The target is a bacterial DUF4440 domain-containing protein.

Target sequence: MNTSDLELAIAKEEKLLEAMQTNNIELLDRLLHDELLFHTPDGQTVTKAMDLNNYRSGHVNWRTLTPSDRMIHQIGDNIIVAVTVEIQGNYFGQEINGKFRYLRVWKQFHDDWKVIAGSVVVISST

Starting nanobody binder, numbered sequentially along the chain: QVQLQESGGGLVQAGGSLRLSCTTSGRTSRIKVLSWFRQAPGEEREFVGAINRVLRSTYYADSVKGRFTISRDNAKNTFYLQMNSLKTEDTAVYYCAASGIMVPQTEEDFDYWGQGTQVTVSS

The predicted pose of the binder on its target:
């Protein structure tokens, strides 16, 4: 992966976290592929439509998202991102204060990159 | 297919402490949230607190926050409600309940209930 591609991947990841933290539905819609599948910590599968609805309805409200330990691998027109995110927020009425490890796949479509798959596991919480 | 049994209720003076236990058995691998509820005579059942096994979090009703804590012992398939600084208003039958939903919102989201244990706080 060359330096400009790495910088682009980091910039896309930062835009995604910003969209999540601000409940920016329009930005999420642009960053997420329509056929995205995402696994929650309990092994449930969430589609893009379900994920956007969770943000739109206010069921998910991330007040702070702090990334660390980012690993980025490029495989053809795909970028694989592993990142730990420390989260403070509210999830379906439950206060969240913990560390979560995300795995995301970004794929290039013409001149834009979209998340096509992901999962999250719990590392620690209080 | 999941059985819950409470124990540890009794009579205690105001300001005192008591620890309730809930032993779980059966097909417990699918249980995601374990909760305590309570009901005083003539009142509706109310949420007390819960432990979320998936998110590894605990959360409490405002009326007990800071006084009650939930913990678990995986080796004994038991979770606990430690009740400190008890008040006469804490007098109730206490129930443990279990849910297979990661984010239960109402009592109807809890499919399994214990029989209840009486806690009486005297002045």
């Amino acid at each position: 992966m060359n330096t400009s591609d790495l910088e682009l991947a980091i910039a896309k990841e930062e835009k995604l976290l910003e969209a999540m933290q601000t409940n920016n539905i329009e930005l999420l819609d642009r960053l997420l592929h329509d056929e995205l599948l995402f696994h929650t910590p309990d092994g449930q599968t969430v589609t893009k439509a379900m994920d956007l609805n969770n943000y739109r309805s206010g069921h998910v409200n991330w007040r702070t998202l702090t990334p660390s330990d980012r690993m980025i691998h490029q495989i053809g027109d795909n970028i694989i991102v592993a990142v730990t995110v420390e989260i403070q927020g509210n999830y379906f009425g439950q206060e969240i204060n913990g560390k979560f490890r995300y795995l995301r796949v970004w794929k290039q479509f013409h001149d834009d990159w979209k998340v096509i798959a992901g999962s999250v596991v719990v590392i620690s919480s209080t | 297919q999941v059985q819950l049994q409470e124990s540890g209720g009794g009579l205690v003076q105001a300001g005192g402490s008591l620890r309730l236990s809930c032993t779980t058995s059966g097909r417990t691998s699918r249980i995601k949230v374990l909760s305590w509820f309570r009901q005083a005579p003539g009142e509706e059942r109310e949420f007390v607190g819960a432990i979320n096994r998936v998110l590894r979090s605990t959360y409490y009703a405002d009326s007990v926050k800071g006084r009650f804590t939930i913990s678990r012992d995986n080796a004994k398939n038991t979770f606990y409600l430690q009740m400190n600084s008890l008040k006469t208003e804490d007098t109730a039958v206490y129930y443990c309940a279990a849910s297979g939903i990661m984010v239960p919102q109402t009592e109807e989201d809890f499919d399994y209930w214990g029989q209840g244990t009486q806690v009486t706080v005297s002045s």

All structures and outcomes here are computed predictions, and none has been tested experimentally.

## Variant 1

Does Met102→Phe + Gln105→Arg improve binding to the target?

Prediction: No, it makes binding far worse. In the starting template, CDR3's Met102 rests against target Asp42 and Tyr91, while binder Gln105 hydrogen-bonds to the target's Phe92 backbone. The variant cannot be placed reliably. A rigid ring, a new charge or both may fit poorly.

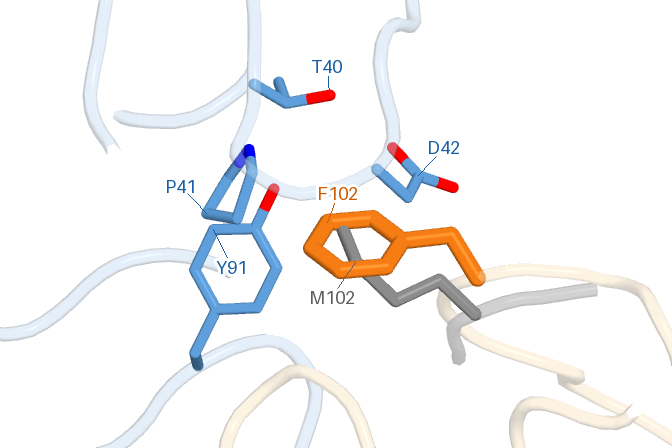
Met102→Phe, with the old side chain gray, the new one orange, and target Thr40, Pro41, Asp42 and Tyr91 blue. These views use one predicted model apiece and draw its polar contacts as dashes; some don't hold up in repeat predictions, and the text doesn't count them.

## Variant 2

Does Val103→Ser + Pro104→Ser + Gln105→Leu strengthen or weaken the complex?

Prediction: It weakens it, leaving no dependable binding geometry. Binder Val103 lies against target Tyr91 and Phe92, and binder Pro104 only grazes target Gln94. The serines may cover those rings less well and loosen CDR3, but the three effects cannot be separated.

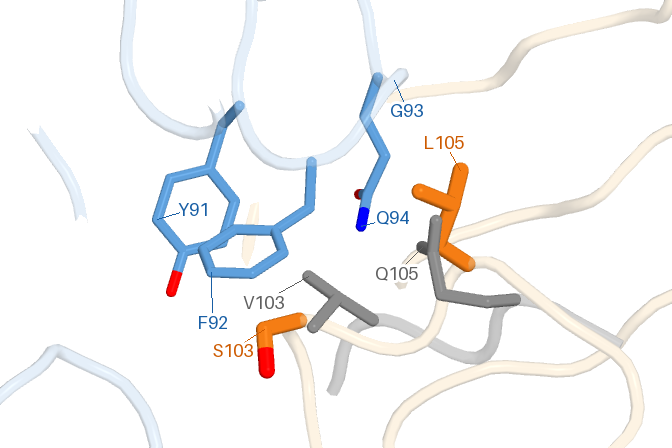
Val103→Ser and Gln105→Leu beside target Tyr91 through Gln94.

## Variant 3

Does the Val54→Ile + Val103→Thr variant hold the target more tightly?

Prediction: Seemingly yes, and it becomes the template. In CDR2, Ile54 keeps valine's contacts with target Pro41 and Asp42, and neighboring binder Leu55 now reaches Pro41 too. Binder Thr103, branched like valine, stays against target Tyr91 and Phe92. Isoleucine's extra carbon may improve the fit, though either change could be responsible.

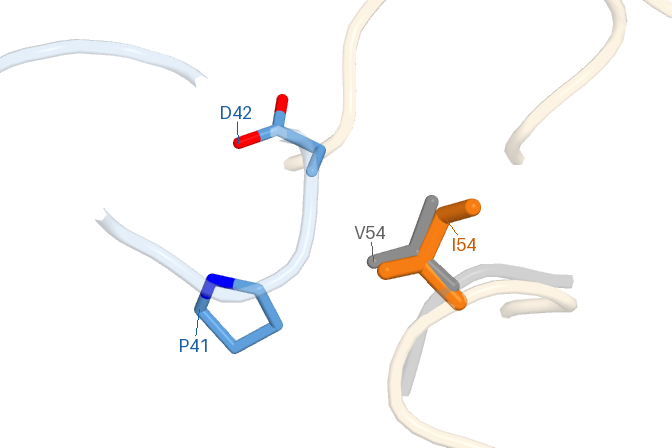
Val54→Ile beside target Pro41 and Asp42.

## Variant 4

What's the binding verdict on Ile54→Val + Arg56→Glu?

Prediction: Unfavorable, with weaker binding. Binder Arg56 leans on target Val122 and hydrogen-bonds with target Ile123 and Ser125, whereas the shorter, acidic glutamate merely brushes Ser125. Binder Val54 retains isoleucine's partners, so losing arginine is the likelier cause.

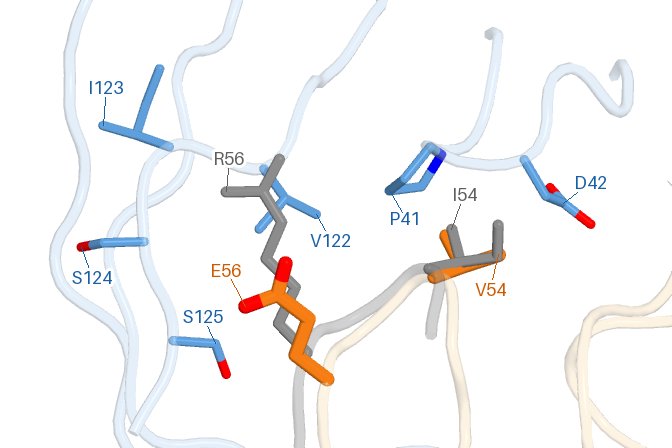
Ile54→Val and Arg56→Glu with target Pro41, Asp42 and Val122 through Ser125.

## Variant 5

Does Lys32→Phe + Arg56→Ala + Tyr59→Ser improve binding?

Prediction: No, binding is much worse, and no convincing complex forms. Phenylalanine cannot replace the salt bridge from CDR1's Lys32 to target Asp42. Alanine and serine also shorten the side chains that meet target Val122 and Gln94, respectively. Any of these losses could matter.

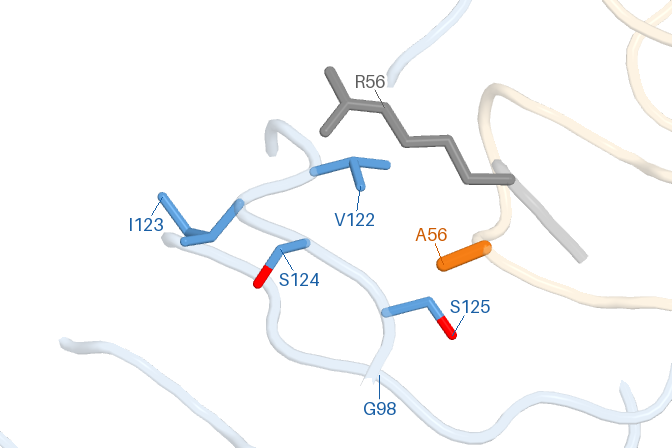
Arg56→Ala near target Gly98 and Val122 through Ser125.

## Variant 6

Does Ile54→Leu + Arg56→Tyr strengthen or weaken the complex?

Prediction: It weakens it greatly, and the binder's position becomes uncertain. Leucine branches differently from the isoleucine against target Pro41 and Asp42. Tyrosine's stiff ring may be unable to copy arginine's reach to the target's Ile123 backbone.

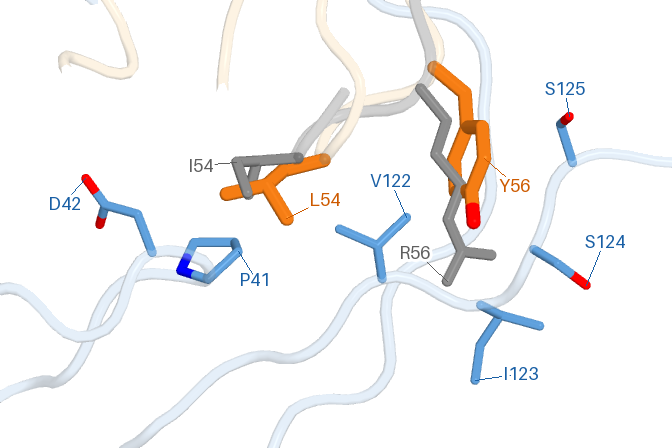
Ile54→Leu and Arg56→Tyr with target Pro41, Asp42 and Val122 through Ser125.

## Variant 7

Does the Ser29→Phe + Ser57→His variant grip the target more tightly?

Prediction: Seemingly yes, and both changes enter the template. Binder Ser57 only skims the target, whereas histidine lies against target Gln94 and hydrogen-bonds to it. That plausibly outweighs binder Leu55 losing touch with target Ile96. Binder position 29 makes no lasting contact before or after, though an indirect contribution is possible.

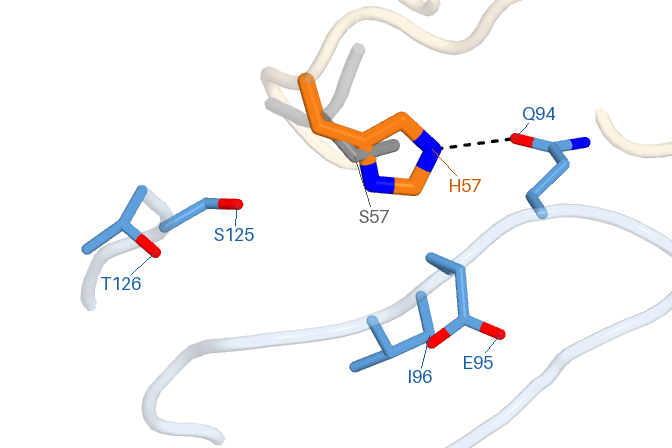
Ser57→His among target Gln94, Glu95, Ile96, Ser125 and Thr126.

## Variant 8

What's the binding verdict on Leu55→Ile + Thr103→Pro?

Prediction: Unfavorable, with far weaker binding and no trustworthy placement. Both original residues touch target Tyr91, so this ring may be disturbed from two directions. Isoleucine moves the branch toward the backbone, while proline restricts the shapes CDR3 can take.

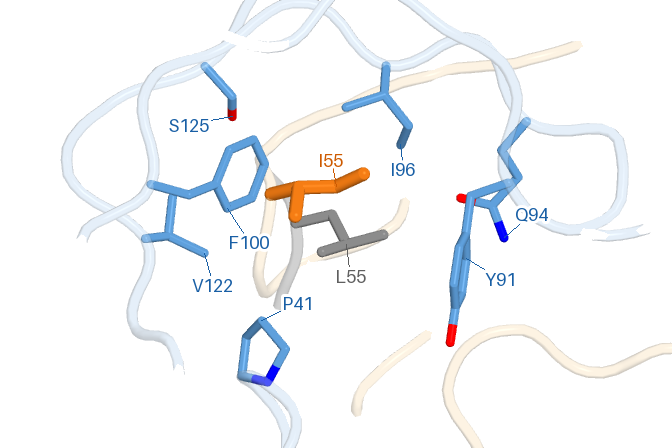
Leu55→Ile near target Pro41, Tyr91, Ile96 and Ser125.

## Variant 9

Does Leu55→Phe + Arg56→Asn + Thr103→Ala improve binding?

Prediction: No, it makes binding far worse. With no reliable structure, the old contacts are the only guide. Phenylalanine may crowd target Pro41 and Tyr91, asparagine may fall short of target Ile123, and alanine offers target Tyr91 and Phe92 less surface.

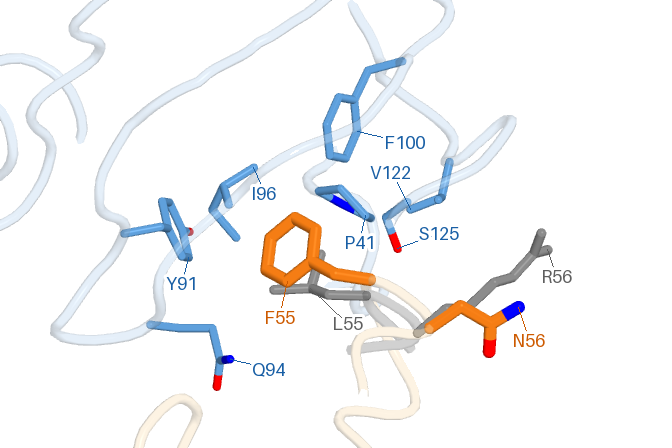
Leu55→Phe and Arg56→Asn near target Pro41, Tyr91, Val122 and Ser125.

## Variant 10

Does Thr58→Ser + Gly100→Arg + Gln105→Leu strengthen or weaken the complex?

Prediction: It strengthens it, and the template takes all three changes. Binder Leu105 gives up glutamine's hydrogen bond to target Phe92, but still touches that residue and adds target His59. A nonpolar side chain may suit these two rings, which suggests the serines were the trouble in variant 2. Binder His57 loses its packing against target Gln94 but keeps the hydrogen bond. Binder positions 58 and 100 make no persistent target contact, so their share is unclear.

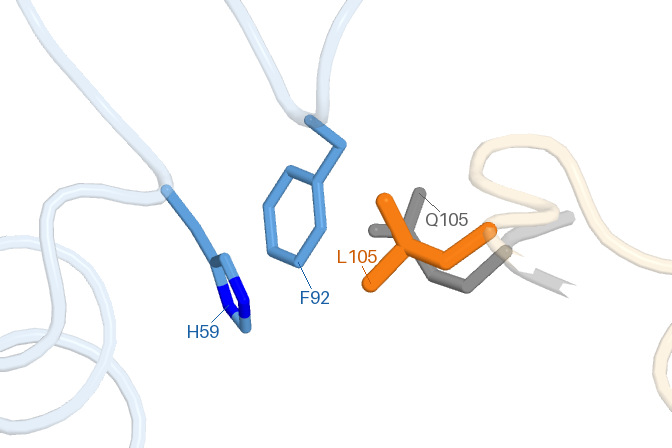
Gln105→Leu beside target His59 and Phe92.

## Variant 11

Does the His57→Tyr + Tyr59→Thr variant hold on more tightly?

Prediction: Seemingly not; its grip loosens sharply, and it finds no settled position. Binder His57 hydrogen-bonds to target Gln94, and binder Tyr59 rests against the same residue. Enlarging one ring and removing the other probably upsets this arrangement.

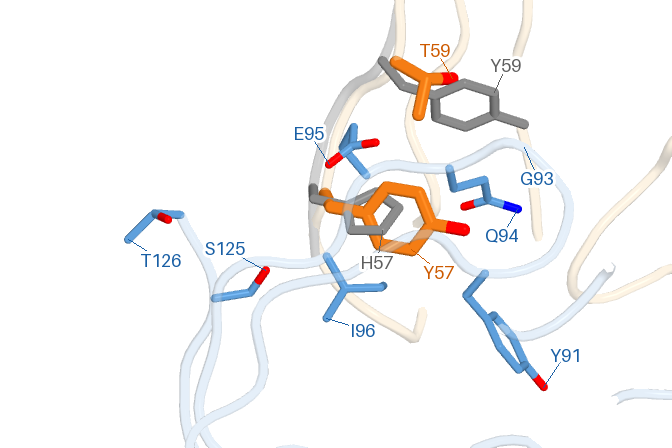
His57→Tyr and Tyr59→Thr, laid onto the template's pose, near target Tyr91, Gln94 and Glu95.

## Variant 12

What's the binding verdict on Leu55→Phe + Thr103→Arg?

Prediction: Unfavorable, with much weaker binding and no well-defined complex. Binder Leu55 and Thr103 both meet target Tyr91, and Thr103 also meets target Phe92. Both replacements are larger and may not fit around these rings.

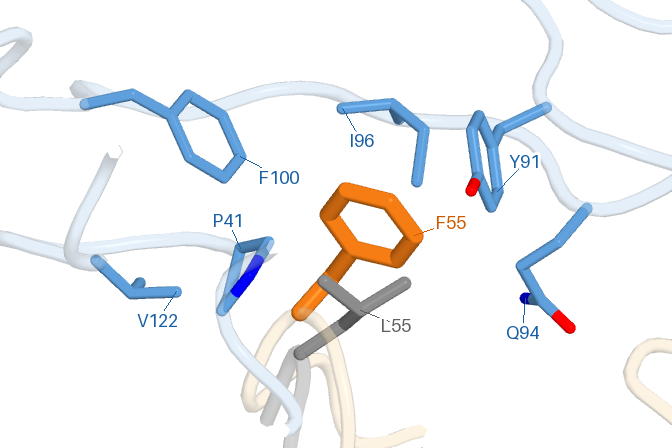
Leu55→Phe near target Pro41, Tyr91, Ile96 and Phe100.

## Variant 13

Does His57→Ser + Leu105→Arg improve binding?

Prediction: No, binding is far worse. Serine loses the hydrogen bond to target Gln94. Arginine gains one to target His59 but no longer lies against target Phe92. The new bond apparently cannot make up for the losses.

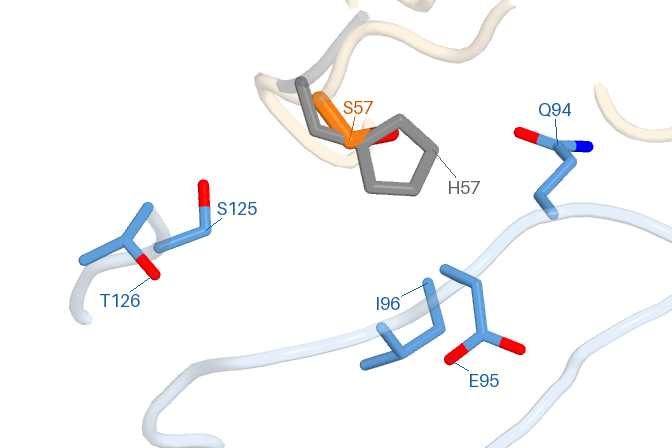
His57→Ser near target Gln94, Glu95 and Ser125.

## Variant 14

Does Asn52→Gln + Arg56→Leu + Leu105→Thr strengthen or weaken the complex?

Prediction: It weakens it severely, leaving the geometry unresolved. Lengthening binder Asn52 may misalign its hydrogen bond to target Gln94. Leucine's side chain cannot supply arginine's hydrogen bond, which in this template goes to the target's Val122 backbone. Threonine may be too short to span target His59 and Phe92.

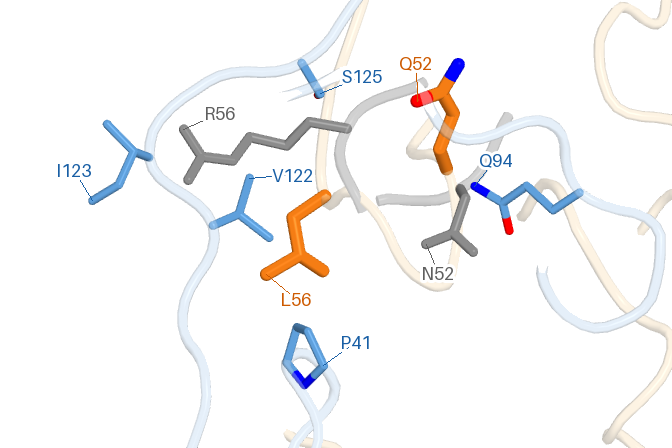
Asn52→Gln and Arg56→Leu near target Gln94, Val122 and Ile123.

## Variant 15

Does the Ile54→Val + Met102→Phe variant hold the target more tightly?

Prediction: Seemingly not; its grip is far looser. Yet both positions keep their partners, binder Phe102 adds target Thr40, and binder His57 gains a hydrogen bond to the target's Glu95 backbone. The contacts do not explain the drop. Phe102 also appears in variant 1, hinting that flexible methionine fits better.

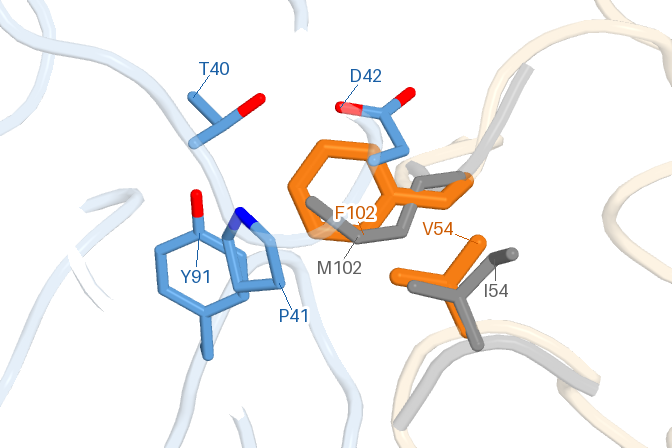
Ile54→Val and Met102→Phe with target Thr40, Pro41, Asp42 and Tyr91.

## Variant 16

What's the binding verdict on Leu55→Ile + His57→Thr?

Prediction: Unfavorable, with weaker binding. Isoleucine keeps leucine's contacts and adds target Ile96 and Phe100. However, threonine loses the hydrogen bond to target Gln94, and binder Met102 slips off target Pro41. These losses seem to outweigh the added nonpolar contact.

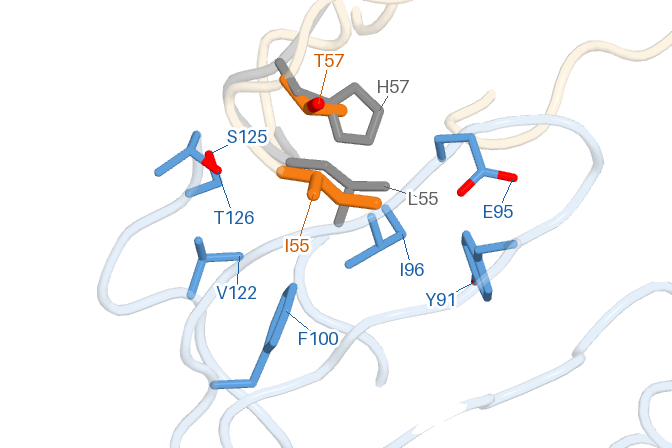
Leu55→Ile and His57→Thr near target Tyr91, Glu95, Ile96 and Phe100.

## What the target wants

The best design is variant 10, predicted to bind far better than the start. It carries Ser29→Phe + Val54→Ile + Ser57→His + Thr58→Ser + Gly100→Arg + Val103→Thr + Gln105→Leu.

Final sequence: QVQLQESGGGLVQAGGSLRLSCTTSGRTFRIKVLSWFRQAPGEEREFVGAINRILRHSYYADSVKGRFTISRDNAKNTFYLQMNSLKTEDTAVYYCAASRIMTPLTEEDFDYWGQGTQVTVSS

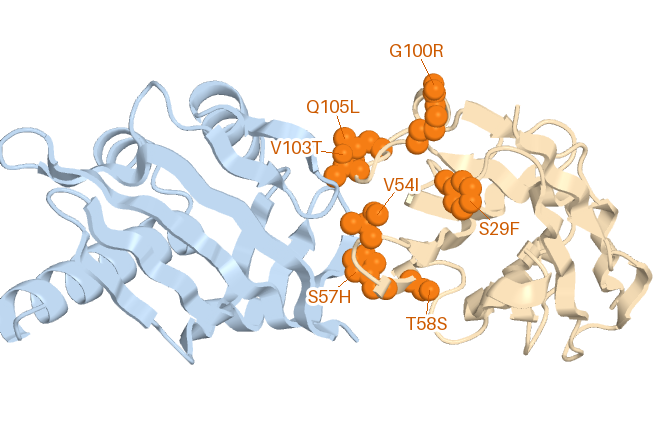
The final complex, with the target pale blue, the binder pale orange and the changed side chains as orange spheres.

The predictions favor an interface carried by CDR2 and CDR3, with medium-sized, mostly nonpolar side chains around the target's rings. Binder Ile54 and Met102 cover target Pro41 and Asp42, binder Leu55, Met102 and Thr103 surround target Tyr91, and binder Leu105 spans target His59 and Phe92.

They also favor well-placed polar partners. Binder Lys32 pairs with target Asp42, and the long binder Arg56 reaches the target backbone at Val122. Binder Asn52 and His57 hydrogen-bond to target Gln94, with the binder's aromatic Tyr59 alongside.

They disfavor variants that replace binder Arg56, Leu55 or His57, put phenylalanine at 102 or arginine at 105, or stray from a small branched residue at 103. Because every variant combines changes, these preferences for single positions remain inferences.